# Mutating a minibinder against thioredoxin-dependent peroxiredoxin

Our target is thioredoxin-dependent peroxiredoxin: MTHLKPGDPAPDFTLPRDDGSSFTLSAQRGKRVVIYFYPEDDSGGCTDENIEFSDLSPEFAARGAVLVGISPDEIPSHQKFRAKYGLKVPLAADPGHLAIEGFGLWQMKKLYGREFMGLIRTSFIIGADGKVERIIRATRIKGHAAKMLAALEELGPAA

We start from this minibinder: PSPREIGKRLVKTAVFILKLFLKGEKKKAEKEGAKGHKKLKKYIKDGKFDPKKPNLKMHYAIFVSAVYYIKALDPKNKKDREKVKKLLEILYKL

Nothing here has been measured, and every structure and effect on binding is a model's prediction.

## Trial 1: Arg4 to Ser and Lys12 to Trp

We begin in the binder's first helix with Arg4 to Ser and Lys12 to Trp, and get a large predicted loss. In the parent, our best design so far, Arg4 forms a salt bridge with target Asp73, and Lys12 with target Asp42. The variant cannot be placed confidently on the target. Removing positive charges opposite these acidic loops is the likely cause, though we cannot divide the blame. We keep the parent.

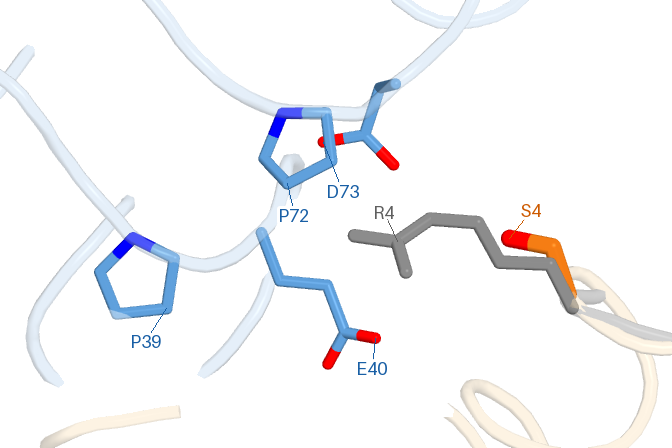
Arg4 to Ser overlaid on the parent's pose, with the old side chain gray, the new one orange, and target Pro39, Glu40, Pro72 and Asp73 blue. Throughout, dashed lines are the polar contacts of just the one model drawn; only those that persist from model to model count as bonds in the text.

## Trial 2: Ala61 to Val

Ala61 to Val, in the binder's third helix, is predicted to strengthen binding. Alanine rests against target Arg114 and Phe116, and valine also reaches target Leu111. Its branched side chain probably fills this nonpolar patch better. Nearby, binder Ile90 gains contact with that leucine while binder Ile62 loses it. This variant becomes the parent.

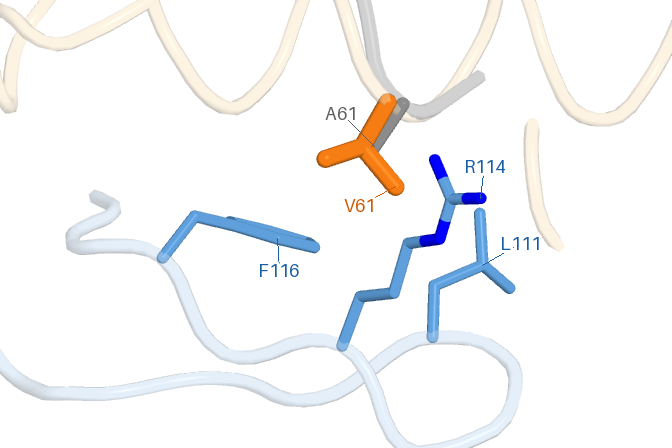
Ala61 to Val beside target Leu111, Arg114 and Phe116.

## Trial 3: Lys57 to Gln

With Lys57 to Gln, on the same helix, predicted affinity is about the same. Glutamine keeps lysine's packing against target Phe116 but drops its hydrogen bond to the backbone of target Glu115, which suggests that this bond contributes little. The parent stays.

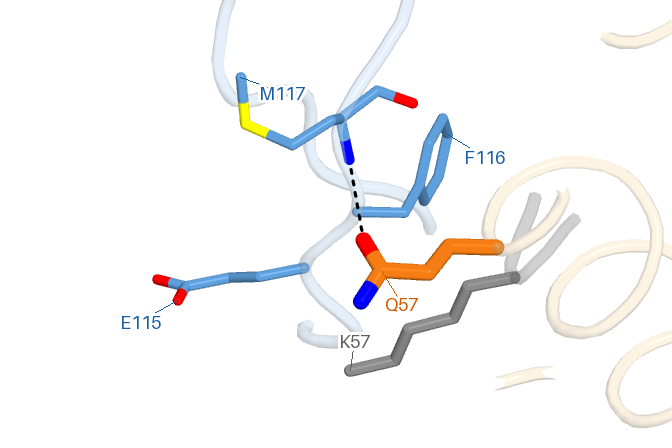
Lys57 to Gln with target Glu115, Phe116 and Met117.

## Trial 4: Leu94 to Ile

At the binder's C-terminus, Leu94 to Ile is expected to reduce affinity. Leucine's backbone hydrogen-bonds to target Arg121, whereas isoleucine only grazes target Pro39, Lys109 and Arg121. Isoleucine branches closer to the backbone, which may make that bond harder to form. We keep leucine.

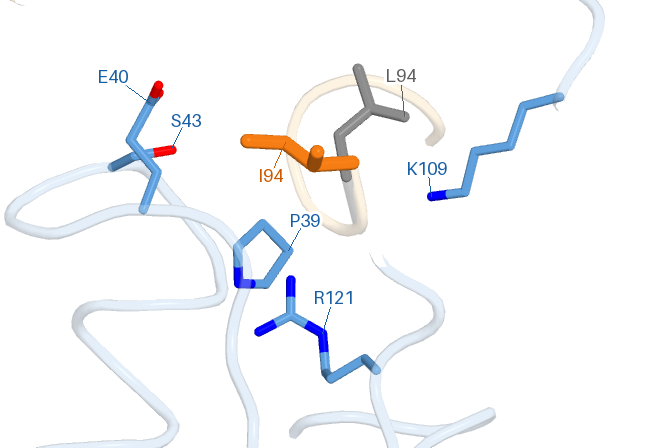
Leu94 to Ile near target Pro39, Lys109 and Arg121.

## Trial 5: Arg4 to Met and Lys93 to Ile

Combine Arg4 to Met with Lys93 to Ile, and we expect a far weaker binder. In the parent, Arg4 forms salt bridges with target Glu40 and Asp73, hydrogen-bonds to the backbone of target Pro39, and lies against target Pro72. Binder Lys93, in the fourth helix, touches target Ile141 and bonds through its backbone to target Arg121.

With both made nonpolar, no reliable complex emerges. Losing the salt bridges is a plausible reason, but neither mutation is isolated, and neither is kept.

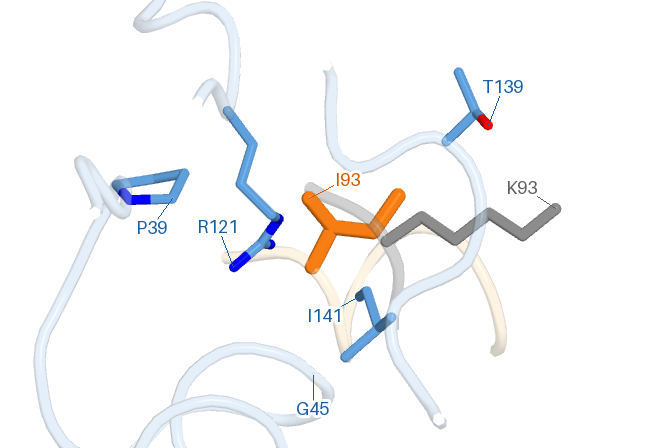
Lys93 to Ile overlaid on the parent's pose, near target Arg121, Thr139 and Ile141.

## Trial 6: Ser65 to Leu

Ser65 to Leu, in the third helix, leaves predicted binding essentially unchanged. Serine only brushes target Leu111 and Tyr112, while leucine packs against both. Among other shifts, however, binder Val61 loses contact with target Leu111 and Phe116. The extra bulk seems to trade one contact for another, and we stay with serine.

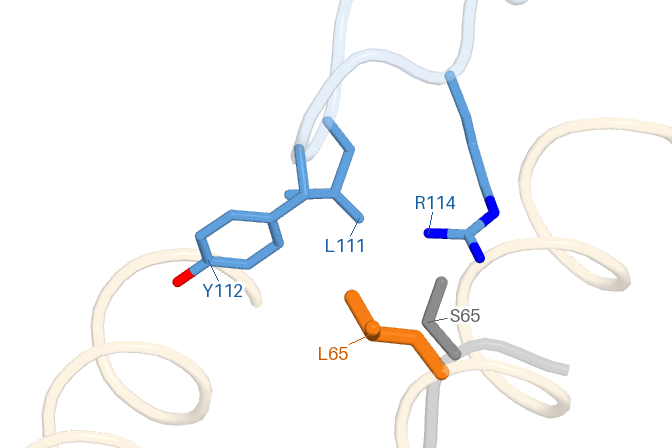
Ser65 to Leu with target Leu111, Tyr112 and Arg114.

## Trial 7: His59 to Glu, Leu87 to Ser and Leu94 to Phe

Together, His59 to Glu, Leu87 to Ser and Leu94 to Phe are predicted to weaken binding sharply. The parent's His59, in the third helix, hydrogen-bonds to and packs against target Glu40. Its Leu87, in the fourth, covers target Leu111 and Tyr112, and its Leu94 backbone bonds to target Arg121.

The variant's placement is too uncertain to read contacts from. Glutamate may repel target Glu40, and serine gives up nonpolar surface, but any of the mutations could contribute. The parent stands.

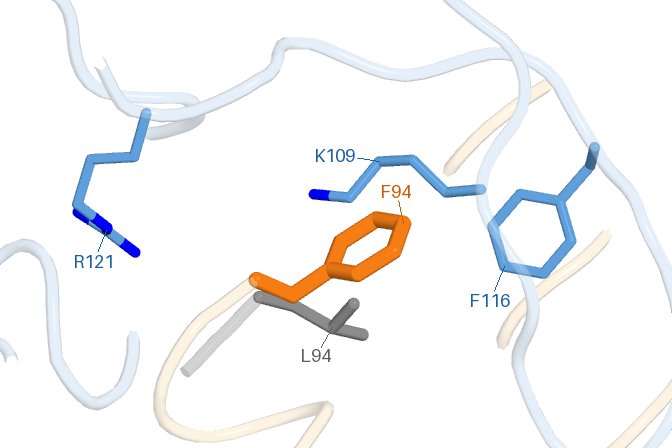
Leu94 to Phe near target Lys109, Phe116 and Arg121.

## Trial 8: Arg4 to Lys, Lys41 to Gln and Met58 to Ile

Arg4 to Lys, Lys41 to Gln and Met58 to Ile bring a large predicted loss, with no dependable bound structure. In the parent, Arg4 engages target Glu40 and Asp73, Lys41 in the second helix has no lasting contact, and Met58 in the third leans on target Phe116. Lysine preserves arginine's charge but lacks its broad hydrogen-bonding group. That could matter, as could isoleucine's branching. None is carried forward.

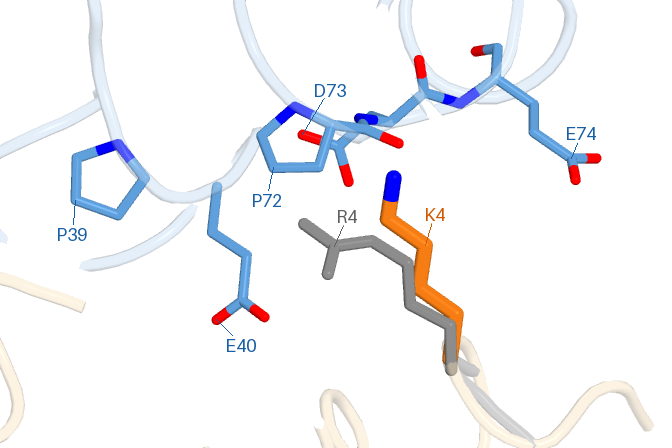
Arg4 to Lys overlaid on the parent's pose, with target Pro39, Glu40, Pro72 and Asp73.

## Trial 9: His59 to Tyr

The His59 to Tyr variant is expected to be a weaker binder. Tyrosine still hydrogen-bonds to target Glu40 but no longer packs against it, and binder Lys12 loses a bond to the backbone of target Asp42. Perhaps the larger ring fits this loop less well. Histidine stays.

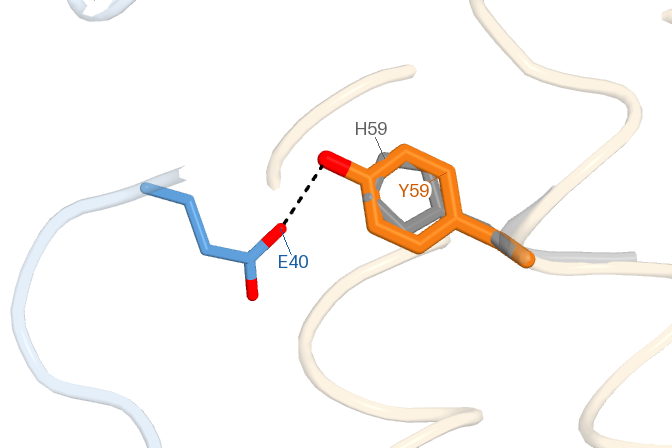
His59 to Tyr beside target Glu40.

## Trial 10: His59 to Ser

His59 to Ser is expected to reduce affinity greatly. We get no trustworthy arrangement of the two proteins, but serine is probably too short to reproduce histidine's hydrogen bond and packing with target Glu40. Taken with tyrosine, this suggests that size and shape matter as well as polarity. Again we keep histidine.

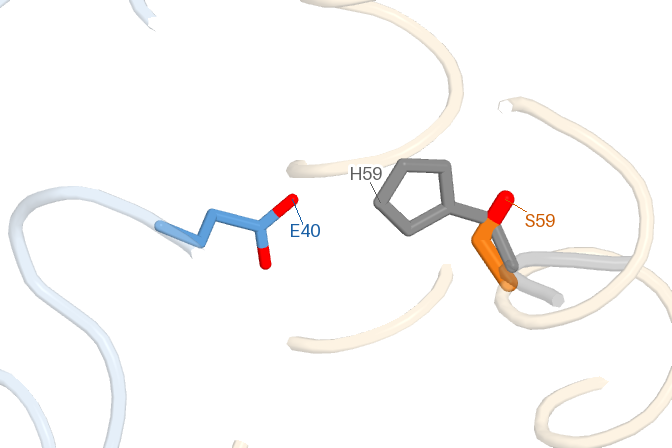
His59 to Ser overlaid on the parent's pose, beside target Glu40.

## Trial 11: Lys93 to Arg

For Lys93 to Arg, the prediction is no appreciable change. Both residues lie against target Ile141 and bond through the backbone to target Arg121, as we might expect from similarly long, positive side chains. Binder Lys12 loses its salt bridge with target Asp42 at no apparent cost. The parent is unchanged.

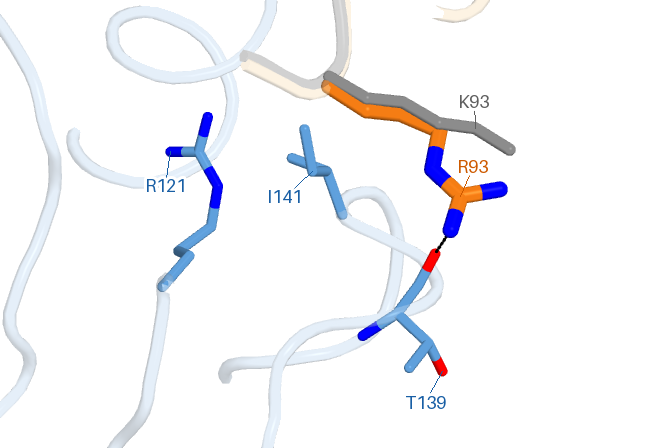
Lys93 to Arg with target Arg121, Thr139 and Ile141.

## Trial 12: Tyr92 to Lys

Tyr92 to Lys, in the fourth helix, is predicted to weaken binding severely. Tyrosine nestles against target Gly44, Gly45, Asp48 and Ile141. It also hydrogen-bonds to that aspartate and pairs backbone to backbone with target Gly45. With lysine, the binder finds no convincing position, so this parent seems to rely on the flat ring, which we retain.

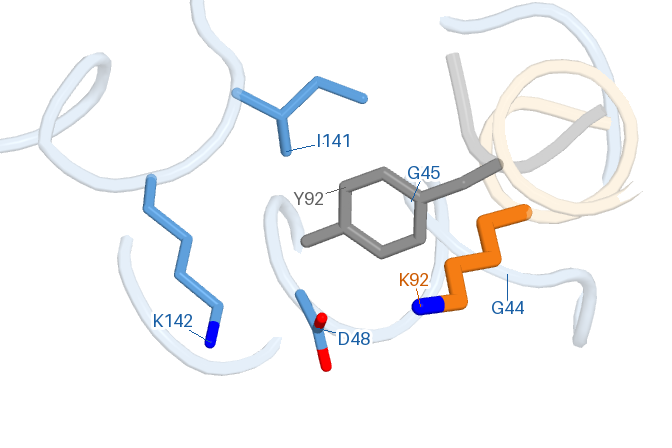
Tyr92 to Lys overlaid on the parent's pose, with target Gly44, Gly45, Asp48 and Ile141.

## Trial 13: Tyr68 to Asp

Tyr68 to Asp, in the third helix, is expected to enhance affinity. Tyrosine makes no consistent contact, whereas aspartate forms a salt bridge with target Arg114. Binder Val61 and Val64 already flank that arginine, so the benefit probably comes from adding a partner for its charge. This is our new parent.

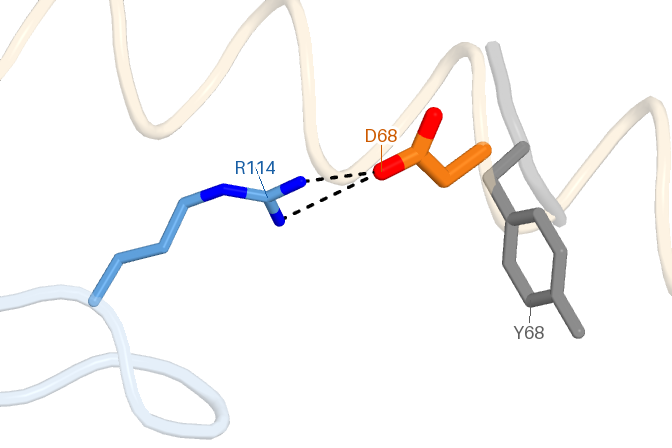
Tyr68 to Asp beside target Arg114.

## Trial 14: Met58 to Ile, Tyr69 to Phe and Tyr92 to Lys

Met58 to Ile, Tyr69 to Phe and Tyr92 to Lys together leave predicted affinity about level. Isoleucine, like methionine, touches target Phe116. Phenylalanine, in the third helix, keeps the packing against target Tyr112 but loses the hydrogen bond. Lysine retains only the backbone pairing with target Gly45.

Recall that Tyr92 to Lys alone gives a large predicted loss in the earlier parent. Binder Asp68 or the accompanying mutations may compensate, but the contacts do not settle this. We keep the parent.

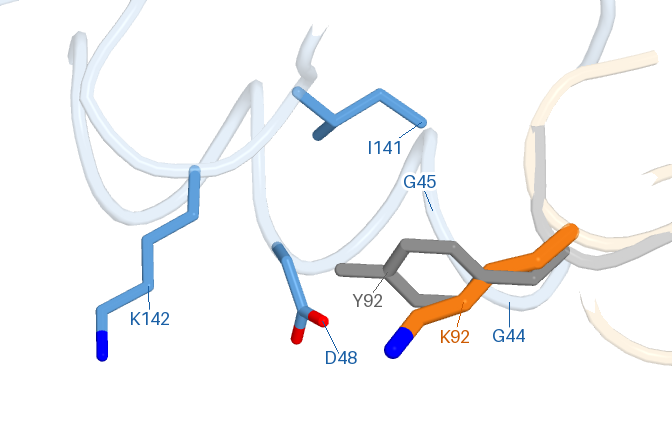
Tyr92 to Lys with target Gly44, Gly45, Asp48 and Ile141.

## Trial 15: Lys57 to Thr and Lys93 to Arg

Lys57 to Thr with Lys93 to Arg is predicted to make little difference. Threonine stays against target Phe116 without lysine's bond to the target Glu115 backbone. Arginine keeps the backbone bond to target Arg121 but loses contact with target Ile141. Neither lysine appears essential, and the parent carries on.

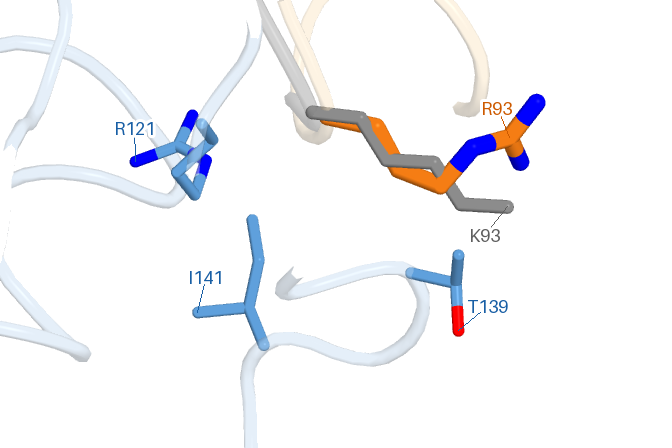
Lys93 to Arg near target Arg121, Thr139 and Ile141.

## Trial 16: Tyr69 to Ala, Ile90 to Glu and Lys93 to Asn

Tyr69 to Ala, Ile90 to Glu and Lys93 to Asn yield a large predicted gain. Alanine still touches target Tyr112, without the hydrogen bond. Isoleucine skims target Leu111 and Tyr112, and glutamate only the leucine. Asparagine hydrogen-bonds to the backbone of target Ile141, replacing lysine's packing there and its backbone bond to target Arg121.

Elsewhere, binder Lys8 gains a bond to the target Asp41 backbone, binder Pro54 meets target Trp106, and binder Ile62 regains target Leu111, while some other hydrogen bonds disappear. A short amide suits an exposed loop backbone, but no single mutation can take the credit. All three enter the parent.

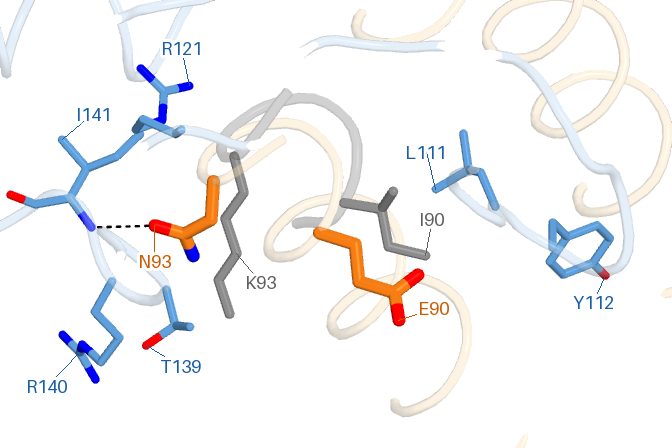
Lys93 to Asn and Ile90 to Glu with target Leu111, Tyr112, Arg121 and Ile141.

## Trial 17: Lys57 to Ala and Leu91 to Ile

With Lys57 to Ala and Leu91 to Ile, we expect a stronger binder. Lysine rests against target Phe116, which alanine hardly reaches. In the fourth helix, isoleucine contacts target Leu111 just as leucine does. These contacts do not explain the predicted gain. Both mutations are kept.

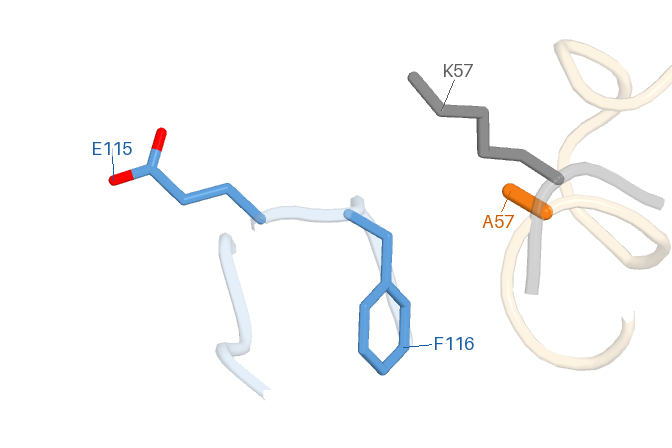
Lys57 to Ala with target Glu115 and Phe116.

## What this target wants from a binder

Our best design comes from trial 17 and is expected to be a far stronger binder than the start. It carries Lys57 to Ala, Ala61 to Val, Tyr68 to Asp, Tyr69 to Ala, Ile90 to Glu, Leu91 to Ile and Lys93 to Asn.

Here is its sequence: PSPREIGKRLVKTAVFILKLFLKGEKKKAEKEGAKGHKKLKKYIKDGKFDPKKPNLAMHYVIFVSAVDAIKALDPKNKKDREKVKKLLEEIYNL

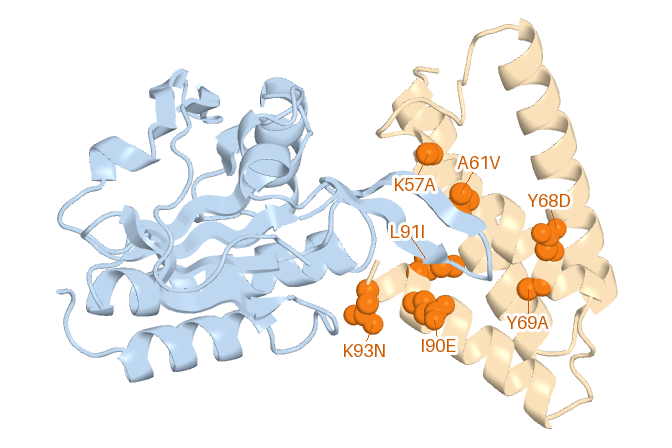
The whole final complex, with the target pale blue, the binder pale orange, and side chains that differ from the start as orange spheres.

Opposite the target's acidic loops, around Glu40, Asp42 and Asp73, the predictions favor positive charges and hydrogen-bond donors: binder Arg4, Lys8 and His59.

Against target Leu111, Tyr112 and Phe116, they favor mostly nonpolar side chains of moderate size, as in binder Met58, Val61, Ile62, Leu87 and Ile91, with binder Asp68 alongside to pair with target Arg114. Binder positions 57 and 69 can be as small as alanine, and extra bulk at 65 adds nothing evident.

At the binder's C-terminal end, they favor Tyr92 against target Gly45 and Asp48, although the need for its ring depends on context. Binder Asn93 and Leu94 complete this region by bonding to the backbones of target Ile141 and Lys109, respectively.

The predictions argue against replacing binder His59 with a much smaller or larger residue, and against isoleucine at binder position 94. They also caution against changing binder Arg4, since every variant lacking it shows a large predicted loss, though each carries other mutations too.